Student: The target is an oomycete polyprotein, possibly just one domain of it: MRMTLARKGLVDHIAIVKAENEWNDDWRAKDMKAFAIIAQGIEVEHQSKIRGANTAKQAWDLLREYYNRSNLQNRIALTRKLHDFKMEEGSNMASHLDRFGELVVAMEAVGDAMDESRQLVILLGSLPAEYETIVTVIENTKV

The starting design is a 64-residue minibinder: MTKEEKKEAVAFIAGYLLLSEELFSSLNENGVFSELSGLSKEEVEEIARKNRKELLRIRREARQ

Co-folded model of the target and the binder:
Amino acid sequence: MRMTLARKGLVDHIAIVKAENEWNDDWRAKDMKAFAIIAQGIEVEHQSKIRGANTAKQAWDLLREYYNRSNLQNRIALTRKLHDFKMEEGSNMASHLDRFGELVVAMEAVGDAMDESRQLVILLGSLPAEYETIVTVIENTKV
Amino acid sequence: MTKEEKKEAVAFIAGYLLLSEELFSSLNENGVFSELSGLSKEEVEEIARKNRKELLRIRREARQ
């Protein structure tokens, strides 16, 4: 969508605020074109998200706010999974490491990638008591 | 834990730590994994590399 606006010279209509008393006819016509491009580029069930918008920038900002709110909810859910991450009863180590790998990748996808040190702390802390000897030895070894 | 369960746990944890070769090498050279599992250092490295390959495959699929 942003690239389409750029090809048509309309990026300013989503990038800057221009008071309506400063609008000439050319600006107004281009703003209507930018708005139409935005409205045509979203799914029908999302048209209500921009219903109150009168300008291309207002429409763009409402969509960005909706996306950011959904991303925040996802990041909160992943953070809770991370905090509560434990080896499931009756599972095996291979399955557990697969689940952990999926969580690591999910955190990367939302912009909260974990470094190796944090991954190790979480993984070792997720193991049940029968792994305590292994965990203790690893935790006490200096590199 | 049974002897076989210890071997399996060491193999998978060592495979994960081989993603960070520095920590893996330190633990394996000091005999930590061998003492916990009863495997030789060479056997530990062999199965850790096999399990690391599988872990990397799973992460690639999850990124898709």

What does the site look like?

Tutor: It is largely helical. The target offers a nonpolar surface including Met93, Leu97, Leu120, Tyr131, Ile134 and Ile138, along with the acidic Asp98, Glu108 and Glu116 and a loop from Thr141 to Val143. Residues numbered above 64 are the target's; the rest belong to the four-helix binder. Every structure and binding effect here is computed, not measured.

Student: What do K6L and I58R do to the starting design?

Tutor: They are expected to help, and this variant becomes the incumbent, the best so far. In helix 1, Lys6 has no lasting contact, whereas leucine meets the target's Ile134. In helix 4, arginine keeps the isoleucine's contact with Asp98 and adds a salt bridge. Both match their partners chemically, so either could be responsible.

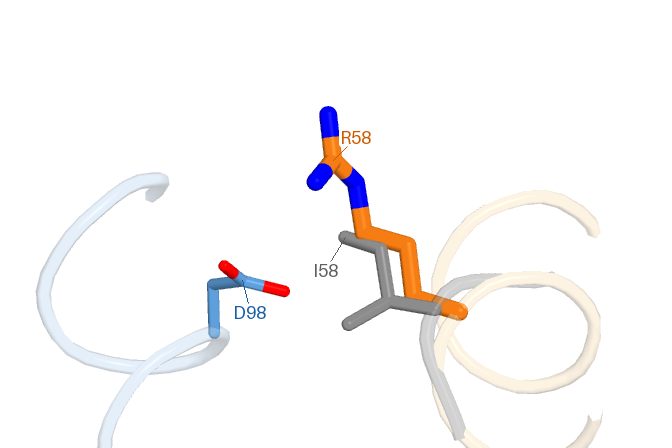
I58R beside Asp98, with the old side chain gray, the new one orange and target residues blue. Only one of the repeated predictions is pictured each time, with dashes for its possible hydrogen bonds; some don't hold up in repeat predictions, and the text doesn't count them.

Student: What about adding E22Y and R59Y?

Tutor: That variant underperforms badly in silico, with no reliable binding pose. In the incumbent, Glu22 touches the target's Val143, while Arg59 lies against Val104 and Val105 and hydrogen-bonds to Gln119. Rigid rings may fit poorly in place of these flexible chains.

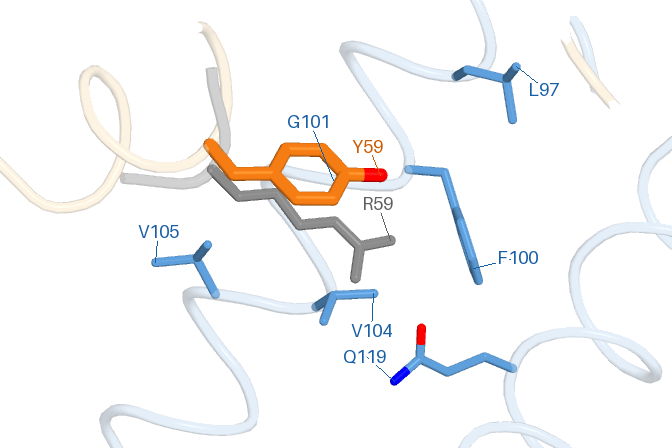
R59Y with target Leu97, Phe100, Gly101, Val104, Val105 and Gln119.

Student: And M1A with V10A?

Tutor: The pair is predicted to be strongly deleterious, again leaving the pose uncertain. The terminal Met1 rests on the target's Glu130 and Tyr131, and Val10 on Ile134. Alanine may be too short to maintain that packing.

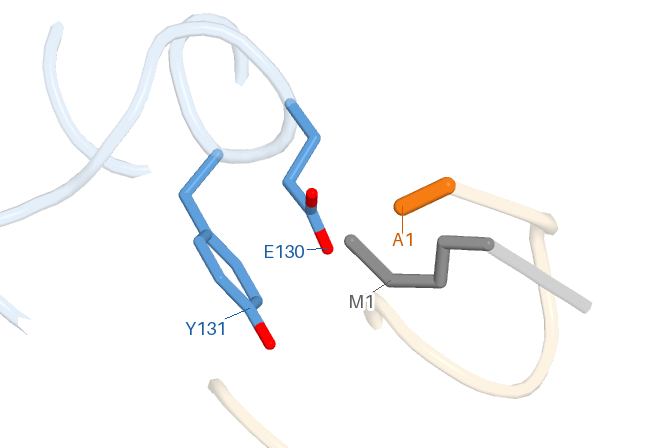
M1A near target Glu130 and Tyr131.

Student: How do E22R and S26K fare in helix 2?

Tutor: They outperform the incumbent by a wide margin in silico and are carried forward. Arg22 touches the target's Val143, as glutamate does. Lys26 preserves the serine's hydrogen bond to the Lys142 backbone and also reaches Thr141, while binder Phe33 picks up Ile134. Better coverage of the loop may contribute, as may the added positive charge near an acidic site.

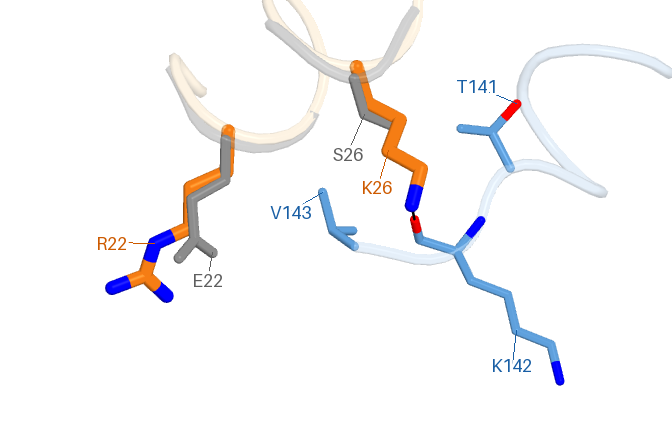
S26K and E22R with target Thr141, Lys142 and Val143.

Student: What happens with K41P and R59Q?

Tutor: They are expected to hurt. Position 41 makes no stable target contact as either residue. Gln59 retains the arginine's contacts with Gly101 and Val105 but loses Val104. That loss could matter, or proline could disturb the binder's helix 4.

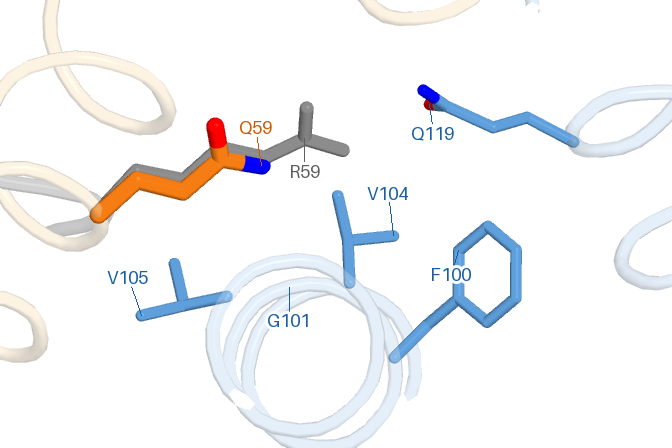
R59Q with target Phe100, Gly101, Val104, Val105 and Gln119.

Student: Suppose R59Q comes with V10A and K53R.

Tutor: That is predicted to be highly deleterious, and the complex cannot be placed with confidence. In the incumbent, Val10 only grazes Ile134, Lys53 has no regular partner, and Arg59 covers Gly101, Val104 and Val105. Both variants containing V10A lose their pose, which casts suspicion on it without isolating it.

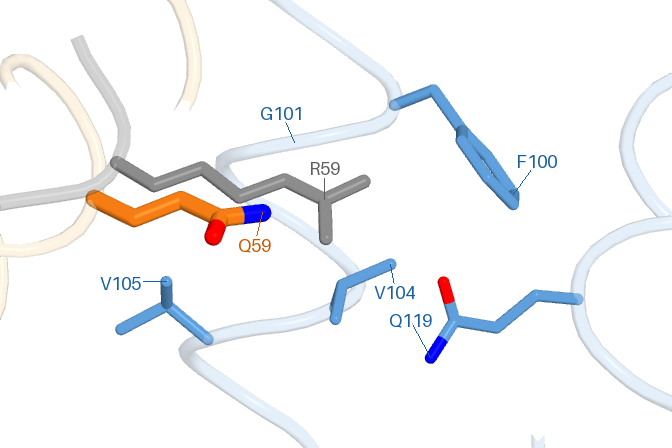
R59Q near target Gly101, Val104 and Val105.

Student: What about M1F and L19N?

Tutor: This variant falls far below the incumbent, underperforming in silico. Phe1 keeps methionine's partners, Glu130 and Tyr131, and position 19 just brushes Glu116 either way. Binder Tyr16 loses Leu97, but other contacts appear, so the interface offers no clear explanation. Asparagine's low helix propensity might weaken helix 1.

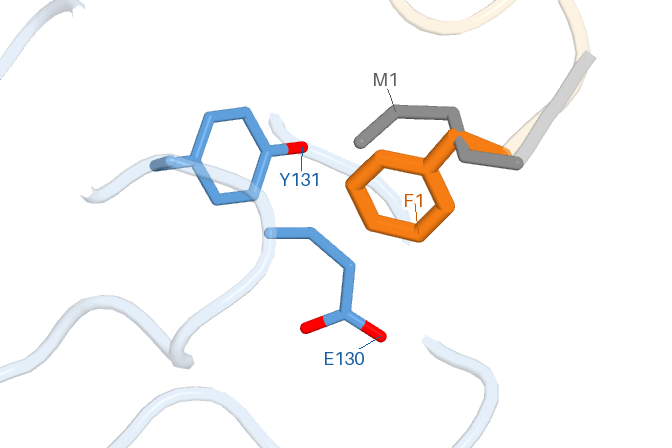
M1F against target Glu130 and Tyr131.

Student: And E35Q, E54D and L55F together?

Tutor: They are expected to hurt considerably. Positions 35 and 54 stay off the interface, and Phe55 gains a contact with the target's Leu97 that the incumbent's leucine lacks. The contacts don't account for the drop; aspartate or the bulky ring might strain helix 4.

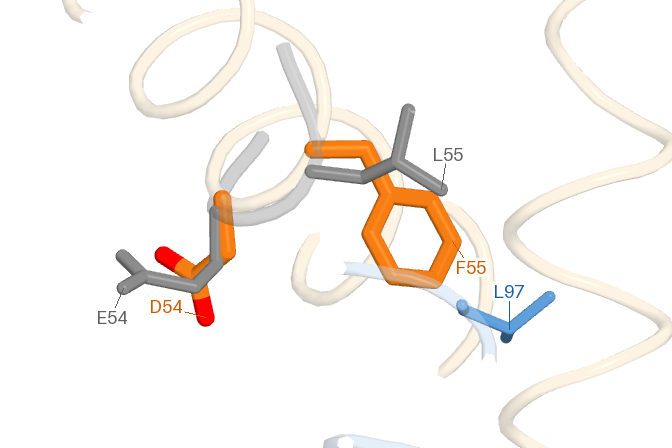
L55F and E54D with target Leu97.

Student: How does R22Y with R58A compare?

Tutor: It underperforms heavily in silico. Tyr22 still touches Val143, but Ala58 gives up the salt bridge and scarcely reaches Asp98, and binder Lys26 slips off Thr141. Removing both positive charges and leaving the aspartate without a polar partner are plausible costs.

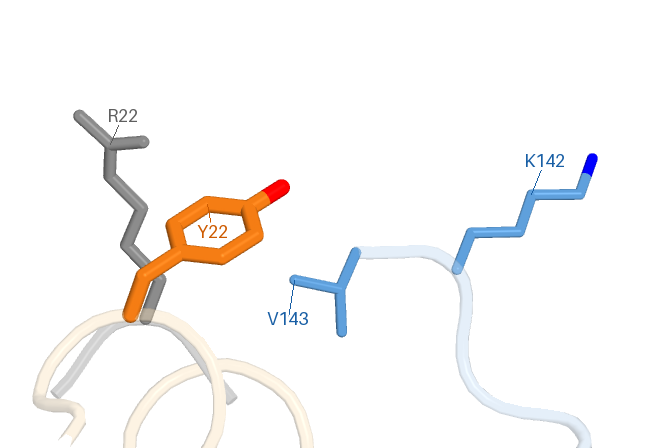
R22Y beside target Lys142 and Val143.

Student: What do F12E and E35Q do?

Tutor: They are predicted to be roughly neutral, so the incumbent stays. Glu12 sits against the target's Met93 and Ala94 just as phenylalanine does, and position 35 remains without a partner. Glutamate's methylene groups may supply enough packing while its charge faces solvent, suggesting that a ring is optional here.

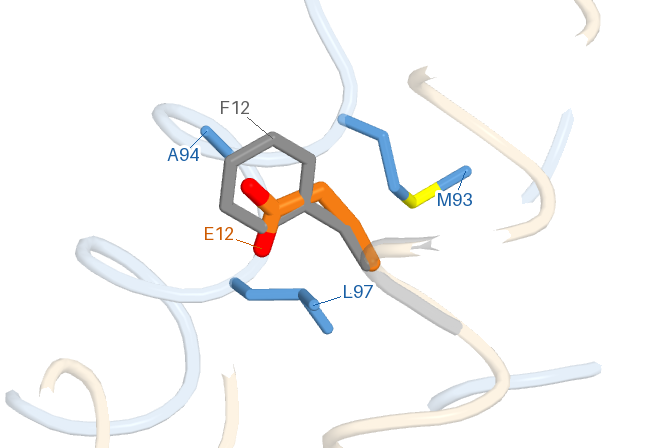
F12E with target Met93, Ala94 and Leu97.

Student: What about Y16M and K26L?

Tutor: The predicted effect is severely deleterious. Tyr16 nestles against the target's Leu97, Phe100 and Leu123 and hydrogen-bonds to Gln119; methionine abandons these for Leu120 and Ile138. Leu26 keeps Thr141 but loses the bond to the Lys142 backbone. Helix 1 also sheds contacts with Met93 and Tyr131. Tyrosine's combination of ring and hydroxyl probably suits this spot, though either substitution could contribute.

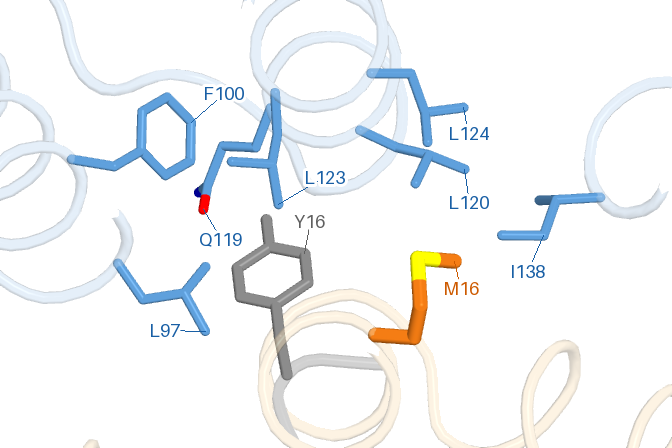
Y16M with target Leu97, Phe100, Gln119, Leu120, Leu123 and Ile138.

Student: And A9M with L17V in helix 1?

Tutor: They are expected to hurt a great deal. Ala9 fits against Met93 and Tyr131, whereas methionine trades Met93 for Ile134. Leu17 reaches Ile138, but the shorter valine has no consistent partner. One position may become crowded while the other is underfilled.

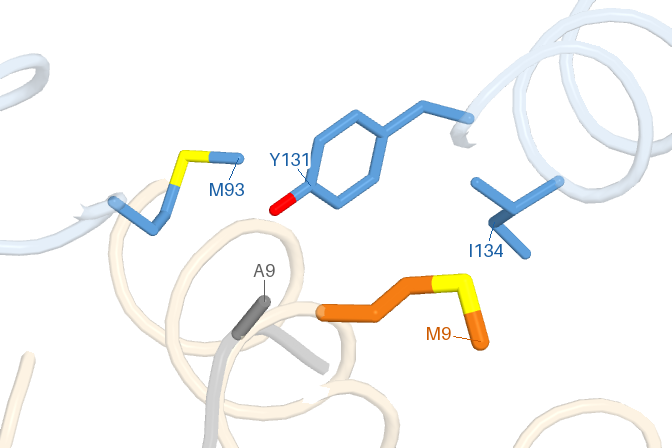
A9M among target Met93, Tyr131 and Ile134.

Student: What happens with L17F, L23Y and R59I?

Tutor: In silico they underperform drastically, yielding no trustworthy pose. The incumbent's Leu17 meets Ile138, Leu23 meets Thr141 and Val143, and Arg59 lies across Gly101, Val104 and Val105. The rings or the branched isoleucine may not fit, but without a pose that remains conjecture.

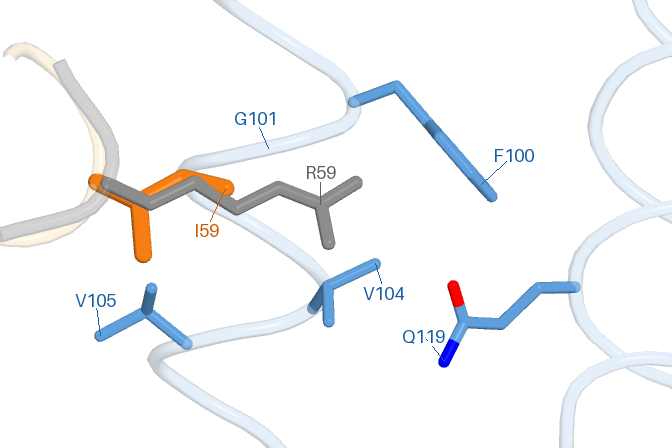
R59I with target Phe100, Gly101, Val104, Val105 and Gln119.

Student: How about A9M, L27F and R58K?

Tutor: That combination is predicted to be markedly deleterious. Lys58 preserves the Asp98 salt bridge, and Phe27 adds Val143 to leucine's Ile138 and Thr141. Met9 again exchanges Met93 for Ile134, while binder Met1 loses Glu130 and Ile13 loses Met93. Extra bulk may be displacing helix 1.

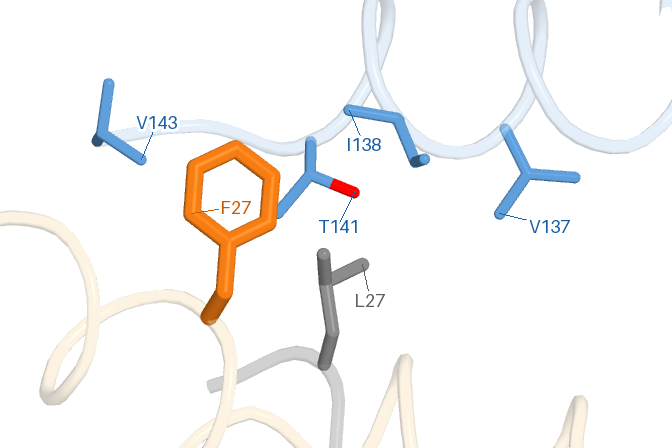
L27F with target Val137, Ile138, Thr141 and Val143.

Student: And A9F with L17V?

Tutor: A large underperformance in silico. Phe9 adds Leu127 and Ile134 to alanine's partners, and Val17 touches Leu120 instead of Ile138. However, binder Ile13 loses both Met93 and Ile134, so the ring seems to gain contacts at its neighbor's expense.

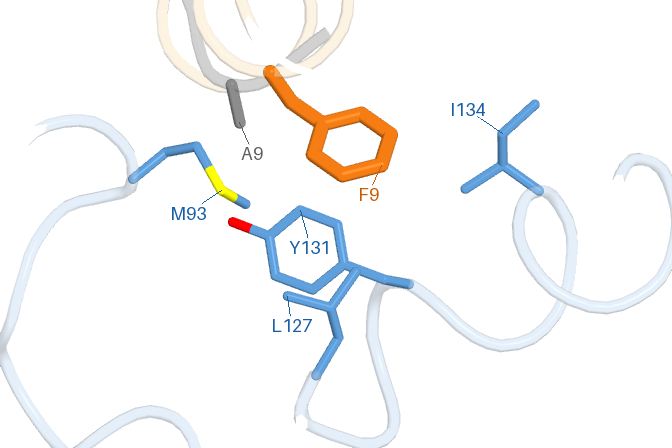
A9F among target Met93, Leu127, Tyr131 and Ile134.

Student: What do L23I and F33V do?

Tutor: They are expected to hurt substantially. Ile23 holds Val143 but lets go of Thr141, and in helix 3, Val33 no longer reaches phenylalanine's partner, Ile134. Both new residues branch close to the backbone, which probably limits their reach and suits a helix less well.

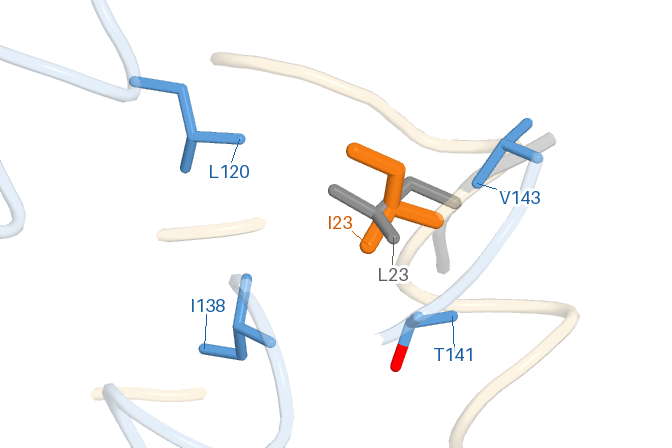
L23I with target Leu120, Ile138, Thr141 and Val143.

Student: What about L19F and V32Y?

Tutor: They are predicted to be deleterious. Phe19 leans on Glu116, which leucine hardly touches, and Tyr32 keeps valine's contact with Val137. Meanwhile binder Leu27 loses Ile138 and Phe33 loses Ile134. The larger rings may lift helices 2 and 3 off that nonpolar patch.

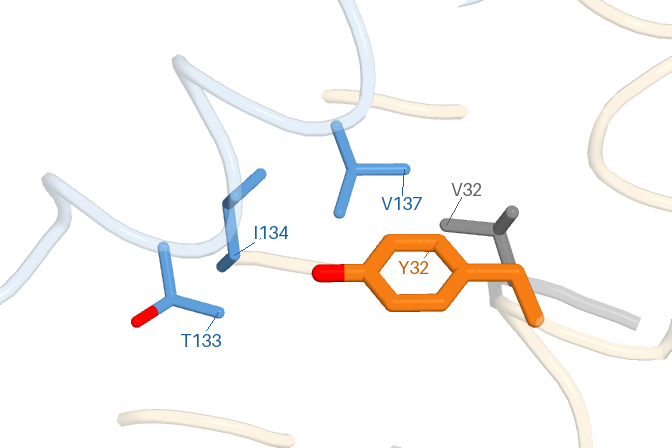
V32Y with target Thr133, Ile134 and Val137.

Student: How do F12W, R58N and R59Q fare?

Tutor: This variant outperforms the incumbent in silico and replaces it. Trp12 keeps Met93 and Ala94. Asn58 swaps the salt bridge for a hydrogen bond to the Asp98 backbone, and Gln59 retains Gly101 and Val105 without Val104. Binder Leu6 and Val10 settle onto Ile134, Leu17 moves from Ile138 to Leu120, and Tyr16 loses Leu123. No substitution can take sole credit, but the salt bridge appears replaceable, and R59Q need not spoil a variant.

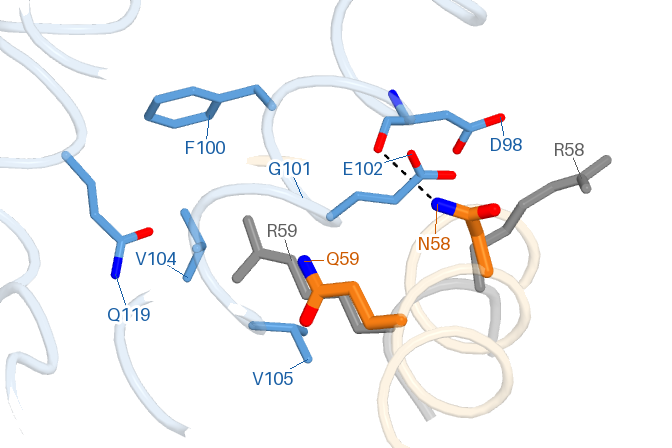
R59Q and R58N with target Asp98, Gly101, Val104 and Val105.

Student: And A9W, S20H and L27H?

Tutor: They are expected to hurt sharply. Trp9 spreads onto Leu127, Ile134 and Ile138, while binder Val10 and Ile13 lose Ile134. His20 hydrogen-bonds to Gln119 instead of serine's partner, Glu116. His27 keeps Thr141 but loses Ile138 and Val143. Crowding at position 9 and a polar ring on a greasy surface are both plausible causes.

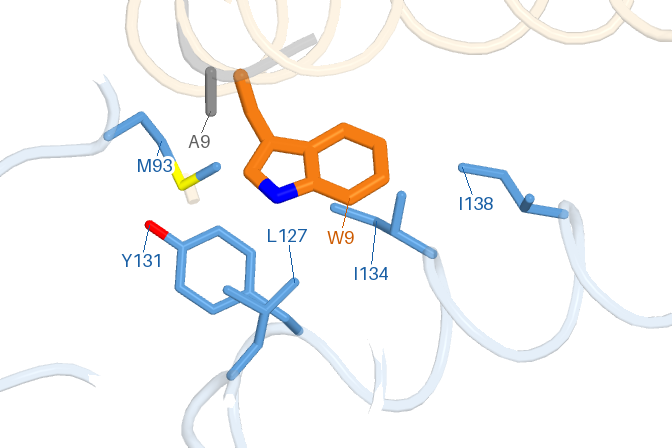
A9W among target Met93, Leu127, Tyr131, Ile134 and Ile138.

Student: Which design comes out best overall?

Tutor: The one carrying K6L, F12W, E22R, S26K, R58N and R59Q. It far outperforms the start in silico, with a confidently predicted interface, and its sequence is: MTKEELKEAVAWIAGYLLLSERLFSKLNENGVFSELSGLSKEEVEEIARKNRKELLRNQREARQ

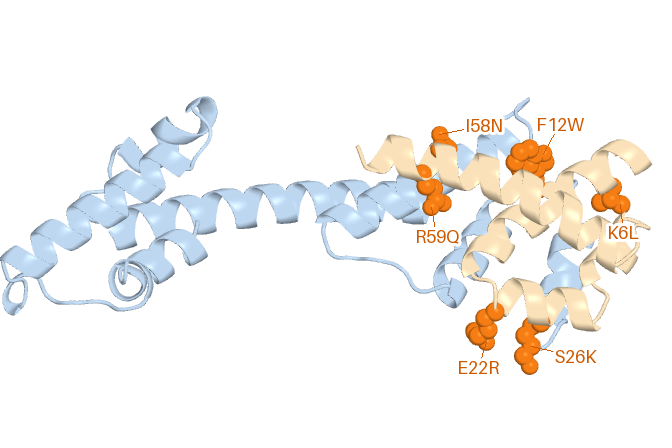
The final complex, target pale blue and binder pale orange, with side chains that differ from the start as orange spheres.

Student: So what does this target want from a binder?

Tutor: The predictions favor a closely fitted nonpolar face on helix 1: Met1 against the target's Tyr131; Leu6, Val10 and Ile13 around Ile134; a small Ala9; and Leu17 on Leu120. Tyr16 supplies a ring for Leu97 and Phe100 and a hydrogen bond to Gln119, while position 12 seems tolerant. Leu23, Leu27, Val32 and Leu36 cover the stretch from Ile134 to Val143 with aliphatic side chains.

Around that core, they favor polar partners: Ser20 and Arg22 at the target's Glu116, the latter forming a salt bridge in the final model; a long Lys26 beside the loop; asparagine or arginine at 58 for Asp98; and Arg63 for Glu108.

They argue against enlarging Ala9, trimming Val10 or Leu17, replacing Tyr16, and putting rings at 23, 27 or 32. These substitutions all come in combinations, so each warning is an inference, but predicted binding seems to depend more on fit than on added bulk.